Client: The target is the PFL_4695 family integrating conjugative element protein from Pseudomonas.

Target sequence: MKPRHCTALLLALLLSGPCLADPVAQPATYRWHAALDESAMLPVTSPSLSPGKLTPRPLKLPGLPRLFLVGDDPHSLAWLTQRGETLQQMRAVGLAIEVADAAALQRLRAAAPGLTILPISGEDIARRLGLLHYPVLITGSALEQ

Starting minibinder: DDDGDLIKYFRKYFDAVAKKVKNPEARELVEIFIRMLARAIKKAKGGGKSSRKVIRKYLAAAQELVADADD

Co-folded model of the target and the binder:
Amino acid sequence: MKPRHCTALLLALLLSGPCLADPVAQPATYRWHAALDESAMLPVTSPSLSPGKLTPRPLKLPGLPRLFLVGDDPHSLAWLTQRGETLQQMRAVGLAIEVADAAALQRLRAAAPGLTILPISGEDIARRLGLLHYPVLITGSALEQ
Amino acid sequence: DDDGDLIKYFRKYFDAVAKKVKNPEARELVEIFIRMLARAIKKAKGGGKSSRKVIRKYLAAAQELVADADD
């Protein structure tokens, strides 16, 4: 326990930066209840990736944030349901790398409440890591399912 | 332009994230993720106002990623 880690409170001030905190902090109930319009970003496809089993492998990438990749397939939904609390505890951020429409994206988000899941193609990350399948968790120490 | 201003703001957070990642291969992957976010933001150009809400959400996601890397 380090009381001097009051500096972690100073890092929370980054989220209250002058550009983001001011406009987002306003309570506009109609705006918060309106669904985000992500329709322009859909569908998301990742042709190099498919649902399937992958061989877990170690990584030695210290400092890499925790990312997970999912699609709108039944295996990804089951995976999220089973691992959602662990993913939330490690503060992993998700990419919906294969998602047909807003309803599919909402089903993914509903399966993992409290997780951030963004509709973004996984092609560039997959190419860099030699990744062929999802769901997958990417950390600085491993690729794992 | 409005999209340019938001991308410049996003780049400031990218610079902060990159400085915290000492491993060059890990930094390259973070840079790839940031470019992927920037492309997604450009796709969300459905009238400006909707784009800004999406950009704010995605910027918060990038901040969440960075918060873990600074321990």

Consultant: Every structure and every verdict on binding here comes from computation, not from experiment.

Client: What happens with A40P and L59A in the binder? A40, in helix 2, rests on the target's I120, while L59, in helix 3, has no stable contact.

Consultant: The pair is predicted to impair binding. P40 meets the target's M41 instead of I120, and A59 makes no contact. Proline may strain the helix, or the smaller residue at 59 may weaken the fold; this variant cannot separate the two.

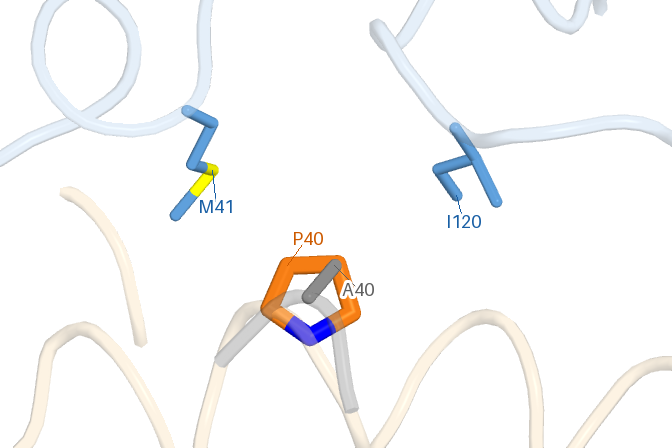
A40P beside M41 and I120, with the binder's old side chain in gray, its new one in orange and target residues in blue. In every panel, a dashed line is a polar contact in that particular model; the discussion ignores those that don't recur across predictions.

Client: And D70K? The binder's D70, near the end of helix 3, has no steady partner on the target.

Consultant: Computed binding stays about level. K70 finds no partner either, so the charge reversal is probably too remote to matter.

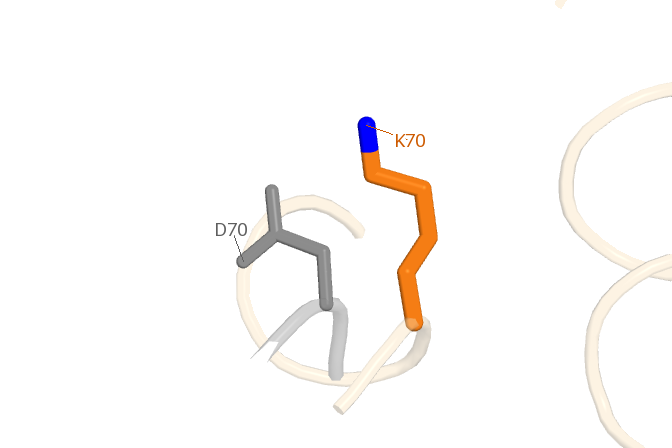
D70K, with the old binder overlaid on the new pose and no target residue near enough to draw.

Client: What about A67G, at another helix 3 position without a lasting target contact?

Consultant: Little change is predicted. G67 also stays clear. Elsewhere, the binder's E25 gains a salt bridge to the target's R128 and its F33 loses the target's L95, with no evident net effect.

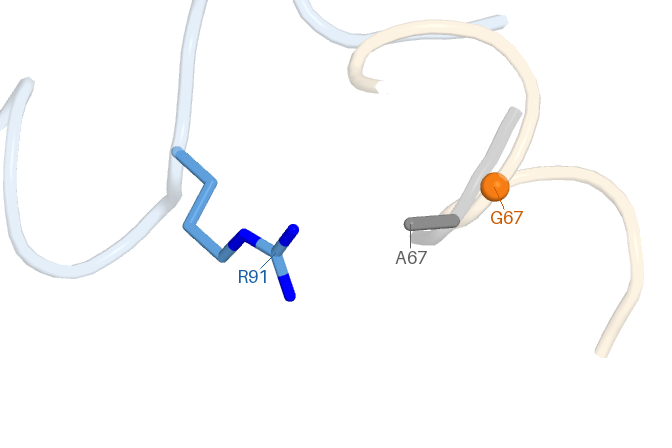
A67G, shown with the target's R91.

Client: How does R56L fare? The binder's R56, in helix 3, holds nothing on the target.

Consultant: It leaves computed binding much the same. L56 reaches the target's L14, but this hydrophobic contact lies outside the main site and seems to add little.

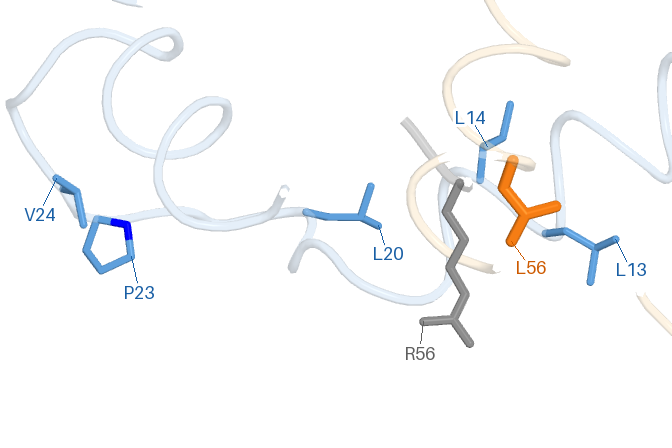
R56L near the target's L13, L14, L20, P23 and V24.

Client: And K43M, where the helix 2 lysine only grazes the target's A40 and M41?

Consultant: The prediction hardly moves. M43 settles against the target's M41, apparently without gaining much over lysine. The starting design is still the incumbent.

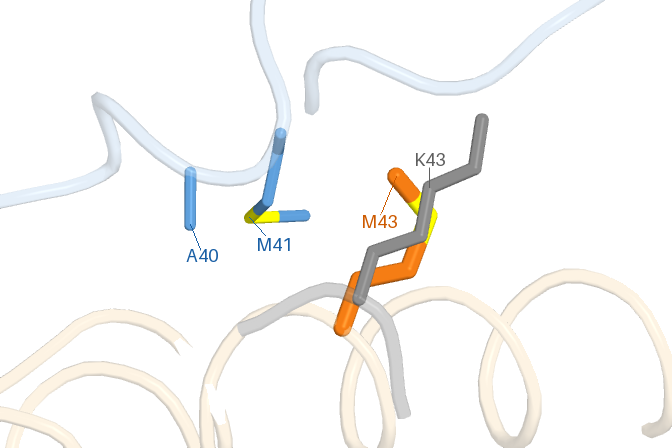
K43M beside the target's A40 and M41.

Client: Suppose A26Y is combined with K43Y. A26, in helix 2, lies against the target's L61 and L64, and K43 brushes its A40 and M41.

Consultant: Computed binding goes down sharply. The complex has no reliable modelled arrangement, so new contacts cannot be read. A tyrosine may be too large for the space alanine fills, but either substitution could be responsible.

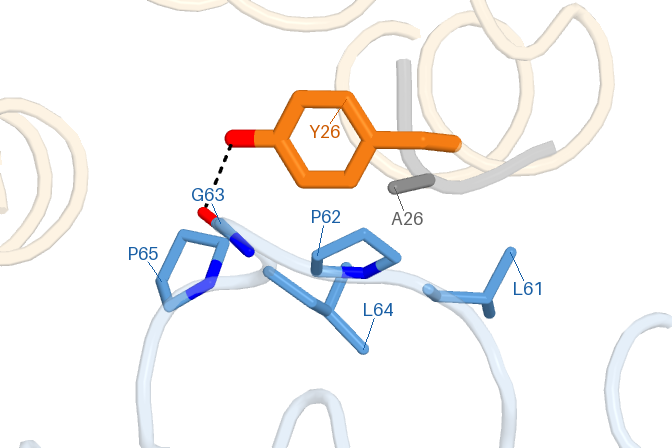
A26Y with the target's loop from L61 to P65.

Client: What of E28M with L65Q? E28, in helix 2, touches and forms a salt bridge with the target's R128. L65, in helix 3, sits on the target's P65 and V93.

Consultant: Together they are predicted to impair binding. M28 still touches R128 but cannot pair with its charge. Q65 keeps leucine's partners and adds hydrogen bonds to the target backbone at R66 and R91, while the pose shifts. The lost salt bridge or a polar group on a hydrophobic patch could each explain the decline.

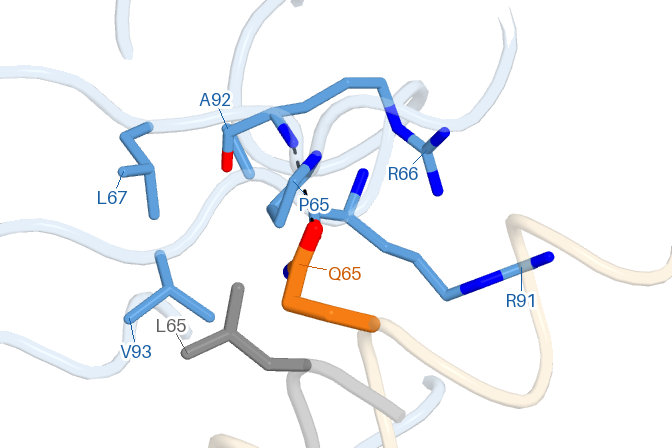
L65Q among the target's P65, R66, R91 and V93.

Client: And K43F alone, replacing that lysine at the fringe of the target's A40 and M41?

Consultant: Computed binding goes down, although F43 lies against both residues. The contacts do not explain this. Since methionine is tolerated, a rigid aromatic ring may simply fit this edge less well than a flexible chain.

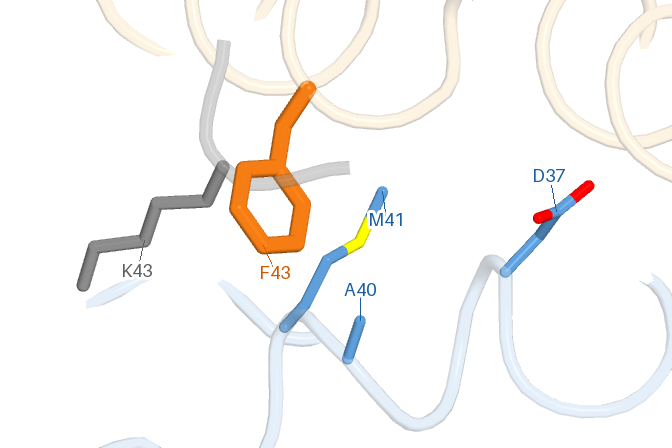
K43F near the target's D37, A40 and M41.

Client: How about L29I with V54L? L29, in helix 2, contacts the target's L64, R128 and L129. V54, in helix 3, skims its L36, D37, E38 and M41.

Consultant: No real difference is predicted. I29 keeps L64 and L129 but lets go of R128, while L54 makes fuller contact with L36, E38 and M41. Both swaps may be harmless, or they may offset each other.

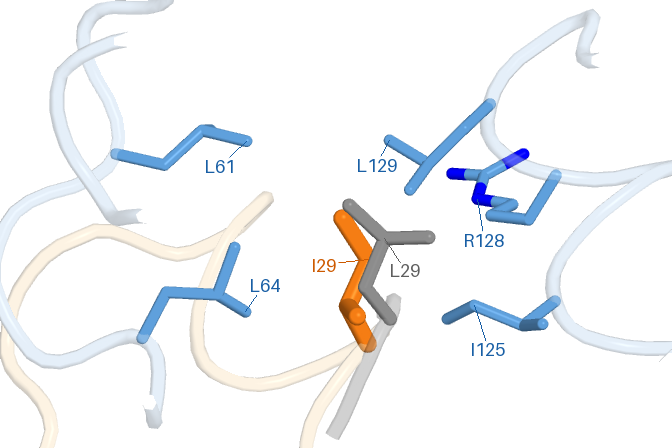
L29I with the target's L61, L64, I125, R128 and L129.

Client: What do V21A and A67H do? V21, in a binder loop, touches the target's G63, and A67 has no steady contact.

Consultant: They are predicted to impair binding severely. A21 loses G63, while H67 leans on the target's R91 and hydrogen-bonds to it. The binder's N23, L37 and Y58 also lose their respective contacts with the target's P62, I120 and E38. That suggests a widely disturbed fit, which cannot be pinned on either substitution.

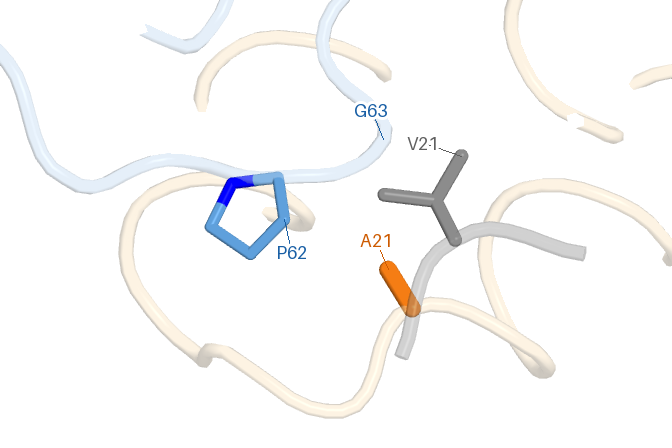
V21A beside the target's P62 and G63.

Client: And A69I? The binder's A69, late in helix 3, barely reaches the target's G63.

Consultant: Computed binding goes up substantially, and this variant becomes the incumbent. I69 rests on the target's P65. The larger, branched side chain probably covers a nonpolar ring that alanine is too short to reach.

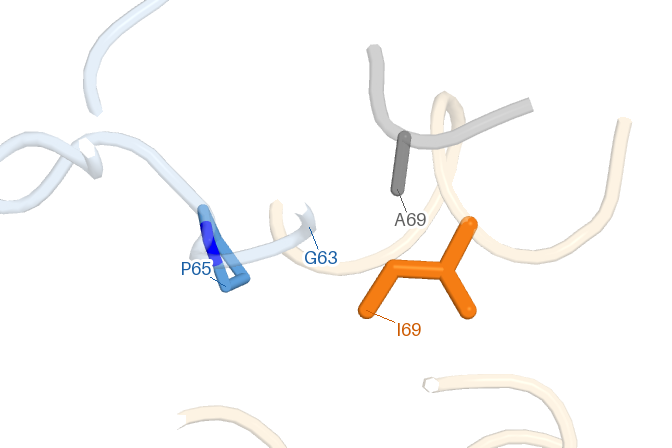
A69I with the target's G63 and P65.

Client: On that background, what does D68W do? D68, in helix 3, forms salt bridges with the target's R66 and R91.

Consultant: It is predicted to impair binding. W68 spreads over the target's G63, L64, P65 and R66, but makes no polar link to either arginine, and the binder's I69 loses P65. The bulky ring plausibly displaces a useful neighbour.

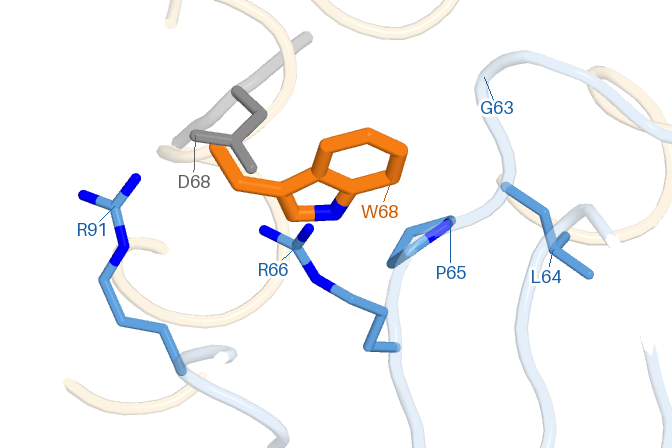
D68W with the target's G63 through R66, and R91.

Client: What about A26V with K43M? In the incumbent, A26 touches the target's L61 and K43 its M41.

Consultant: Computed binding is essentially unchanged. V26 adds the target's L64 and M43 keeps M41, while the binder's N23 loses the target's P62. There seems to be room for valine, with no clear benefit.

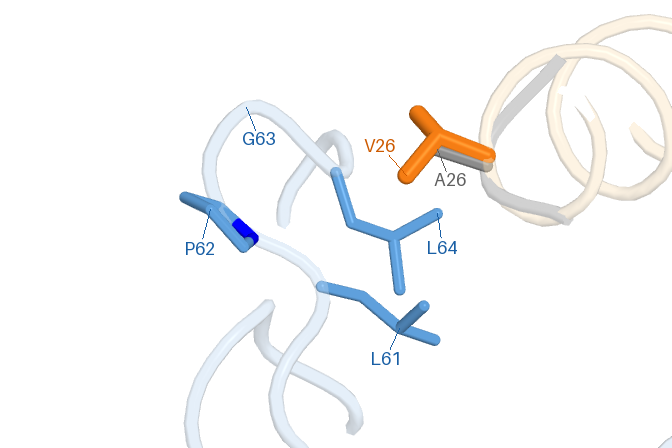
A26V near the target's L61 through L64, with the old binder overlaid on the new pose.

Client: And E25D with S50F? E25, in helix 2, lies on the target's L61, and S50, in a loop, just brushes its D37.

Consultant: Computed binding goes down. The shorter D25 scarcely reaches L61, F50 finds no stable partner, and helix 3 rearranges its contacts around the target's L36 and E38. Lost reach or an exposed aromatic ring might be the cause.

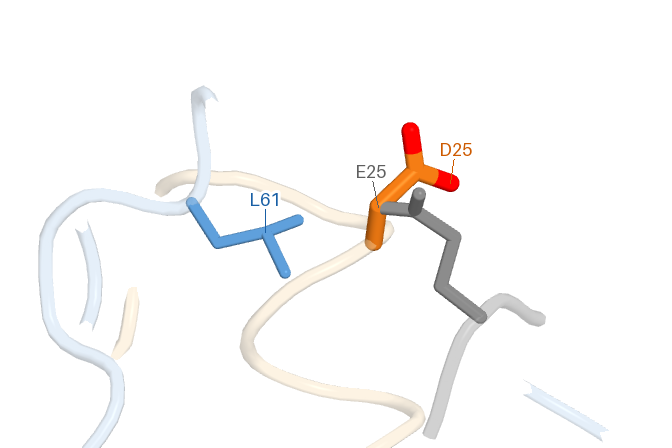
E25D beside the target's L61.

Client: How does F33R fare? F33, in helix 2, sits among the target's L64, P65, L67 and I125.

Consultant: The substitution is predicted to impair binding. R33 keeps L64 and L67 and hydrogen-bonds to the backbone of P65, but loses I125. One hydrogen bond probably cannot repay placing a charge in such hydrophobic surroundings.

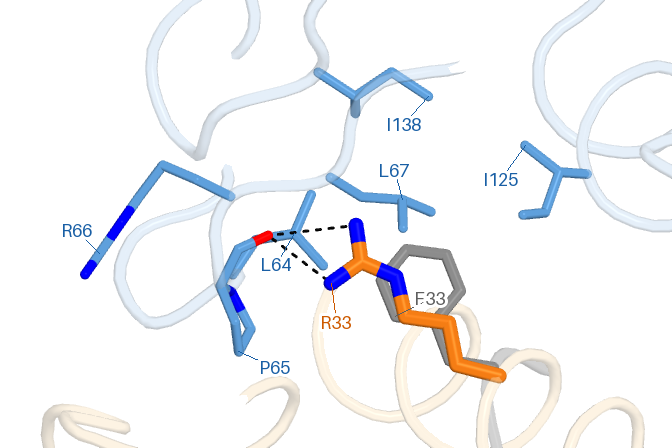
F33R among the target's L64, P65, L67 and I125.

Client: What about F33L with D68Q? F33 occupies that same hydrophobic patch, and D68 pairs with the target's R66 and R91.

Consultant: This pair is predicted to improve binding, so both substitutions join A69I in the incumbent. L33 retains the target's P65, L67 and I125. Q68 lies against its P65 and R66, trading the salt bridges for hydrogen bonds to the backbone of R66 and R91. The binder's Y58 also exchanges a hydrogen bond to the target's E38 for one to the P119 backbone. Leucine may fit more comfortably, or glutamine's reach may help, but neither is isolated.

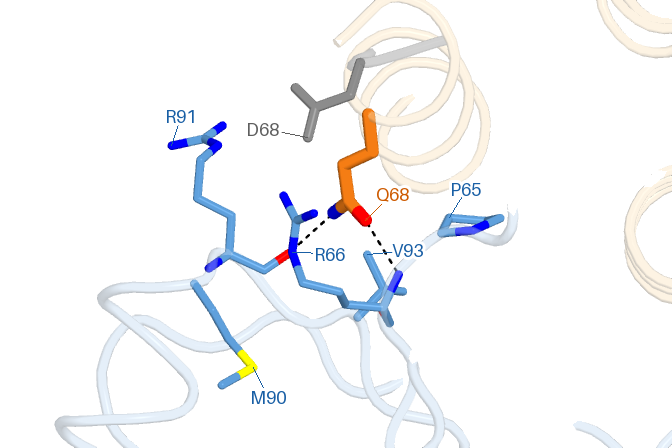
D68Q with the target's P65, R66, M90, R91 and V93.

Client: And R39N with A61M? R39, in helix 2, forms a salt bridge with the target's D124, and A61, in helix 3, touches its L118.

Consultant: Computed binding holds roughly steady, so neither is kept. N39 loses its partner, while M61 extends across the target's V93, L95 and L118. The added hydrophobic contact may balance the lost salt bridge, or both may matter little.

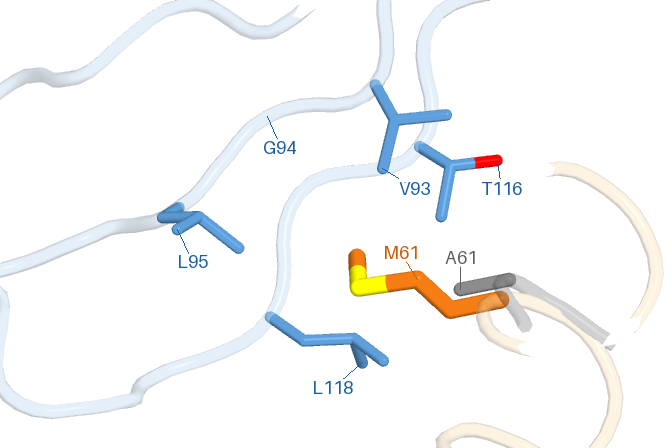
A61M near the target's V93, L95 and L118.

Client: What does L29M do, given that the binder's leucine contacts the target's L64, R128 and L129?

Consultant: It makes no appreciable difference to predicted binding. M29 keeps all three and adds the target's I125. Similar medium-sized hydrophobic side chains seem to serve about equally here.

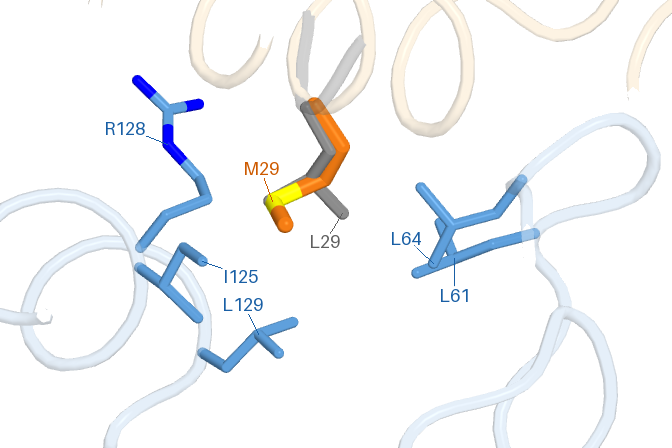
L29M with the target's L61, L64, I125, R128 and L129.

Client: And A26P, where the binder's alanine rests on the target's L61?

Consultant: Computed binding goes down. P26 touches the target's L61 and P62, while the binder's N23 loses P62. That loss also occurs with valine at no evident cost, so proline's constraint on the helix backbone is a likelier reason.

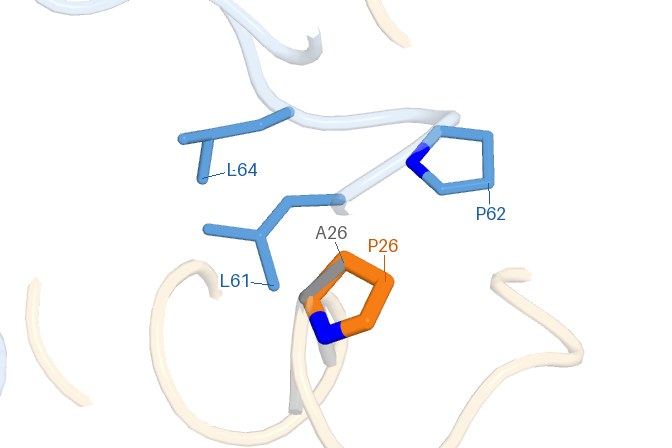
A26P beside the target's L61, P62 and L64.

Client: Which design is best overall?

Consultant: The one carrying F33L, D68Q and A69I. It is predicted to bind far better than the start, and its interface is modelled with confidence.

Final sequence: DDDGDLIKYFRKYFDAVAKKVKNPEARELVEILIRMLARAIKKAKGGGKSSRKVIRKYLAAAQELVAQIDD

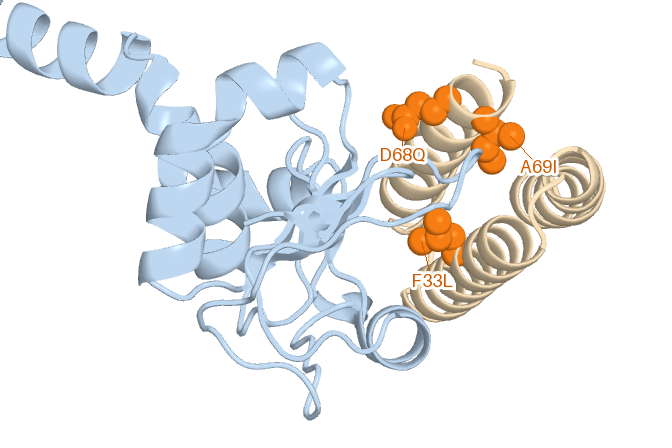
The final complex, with the target in pale blue, the binder in pale orange and side chains that differ from the start as orange spheres.

Client: So what does this target want from a binder?

Consultant: The predictions favor two helices presenting mostly medium-sized hydrophobic side chains. In helix 2, binder positions 29, 33 and 36 cover the target's L64, P65, L67, I120, I125 and L129. In helix 3, the binder's Y58 and A61 meet the target's L118, and its L65 meets P65 and V93. The clearest single predicted gain comes from isoleucine at 69, against the target's P65.

Polar residues line the rim. The binder's E28, R39 and E64 pair with the target's R128, D124 and R91, though none is shown to be essential. Glutamine at 68, bonding to the target backbone, is favored in combination with leucine at 33.

The predictions argue against arginine at 33, tryptophan at 68, phenylalanine at 43 and proline at 26. Proline at 40, tyrosine at 26 and trimming V21 are suspect, but appear only in paired substitutions. Extra contacts alone often bring no computed gain.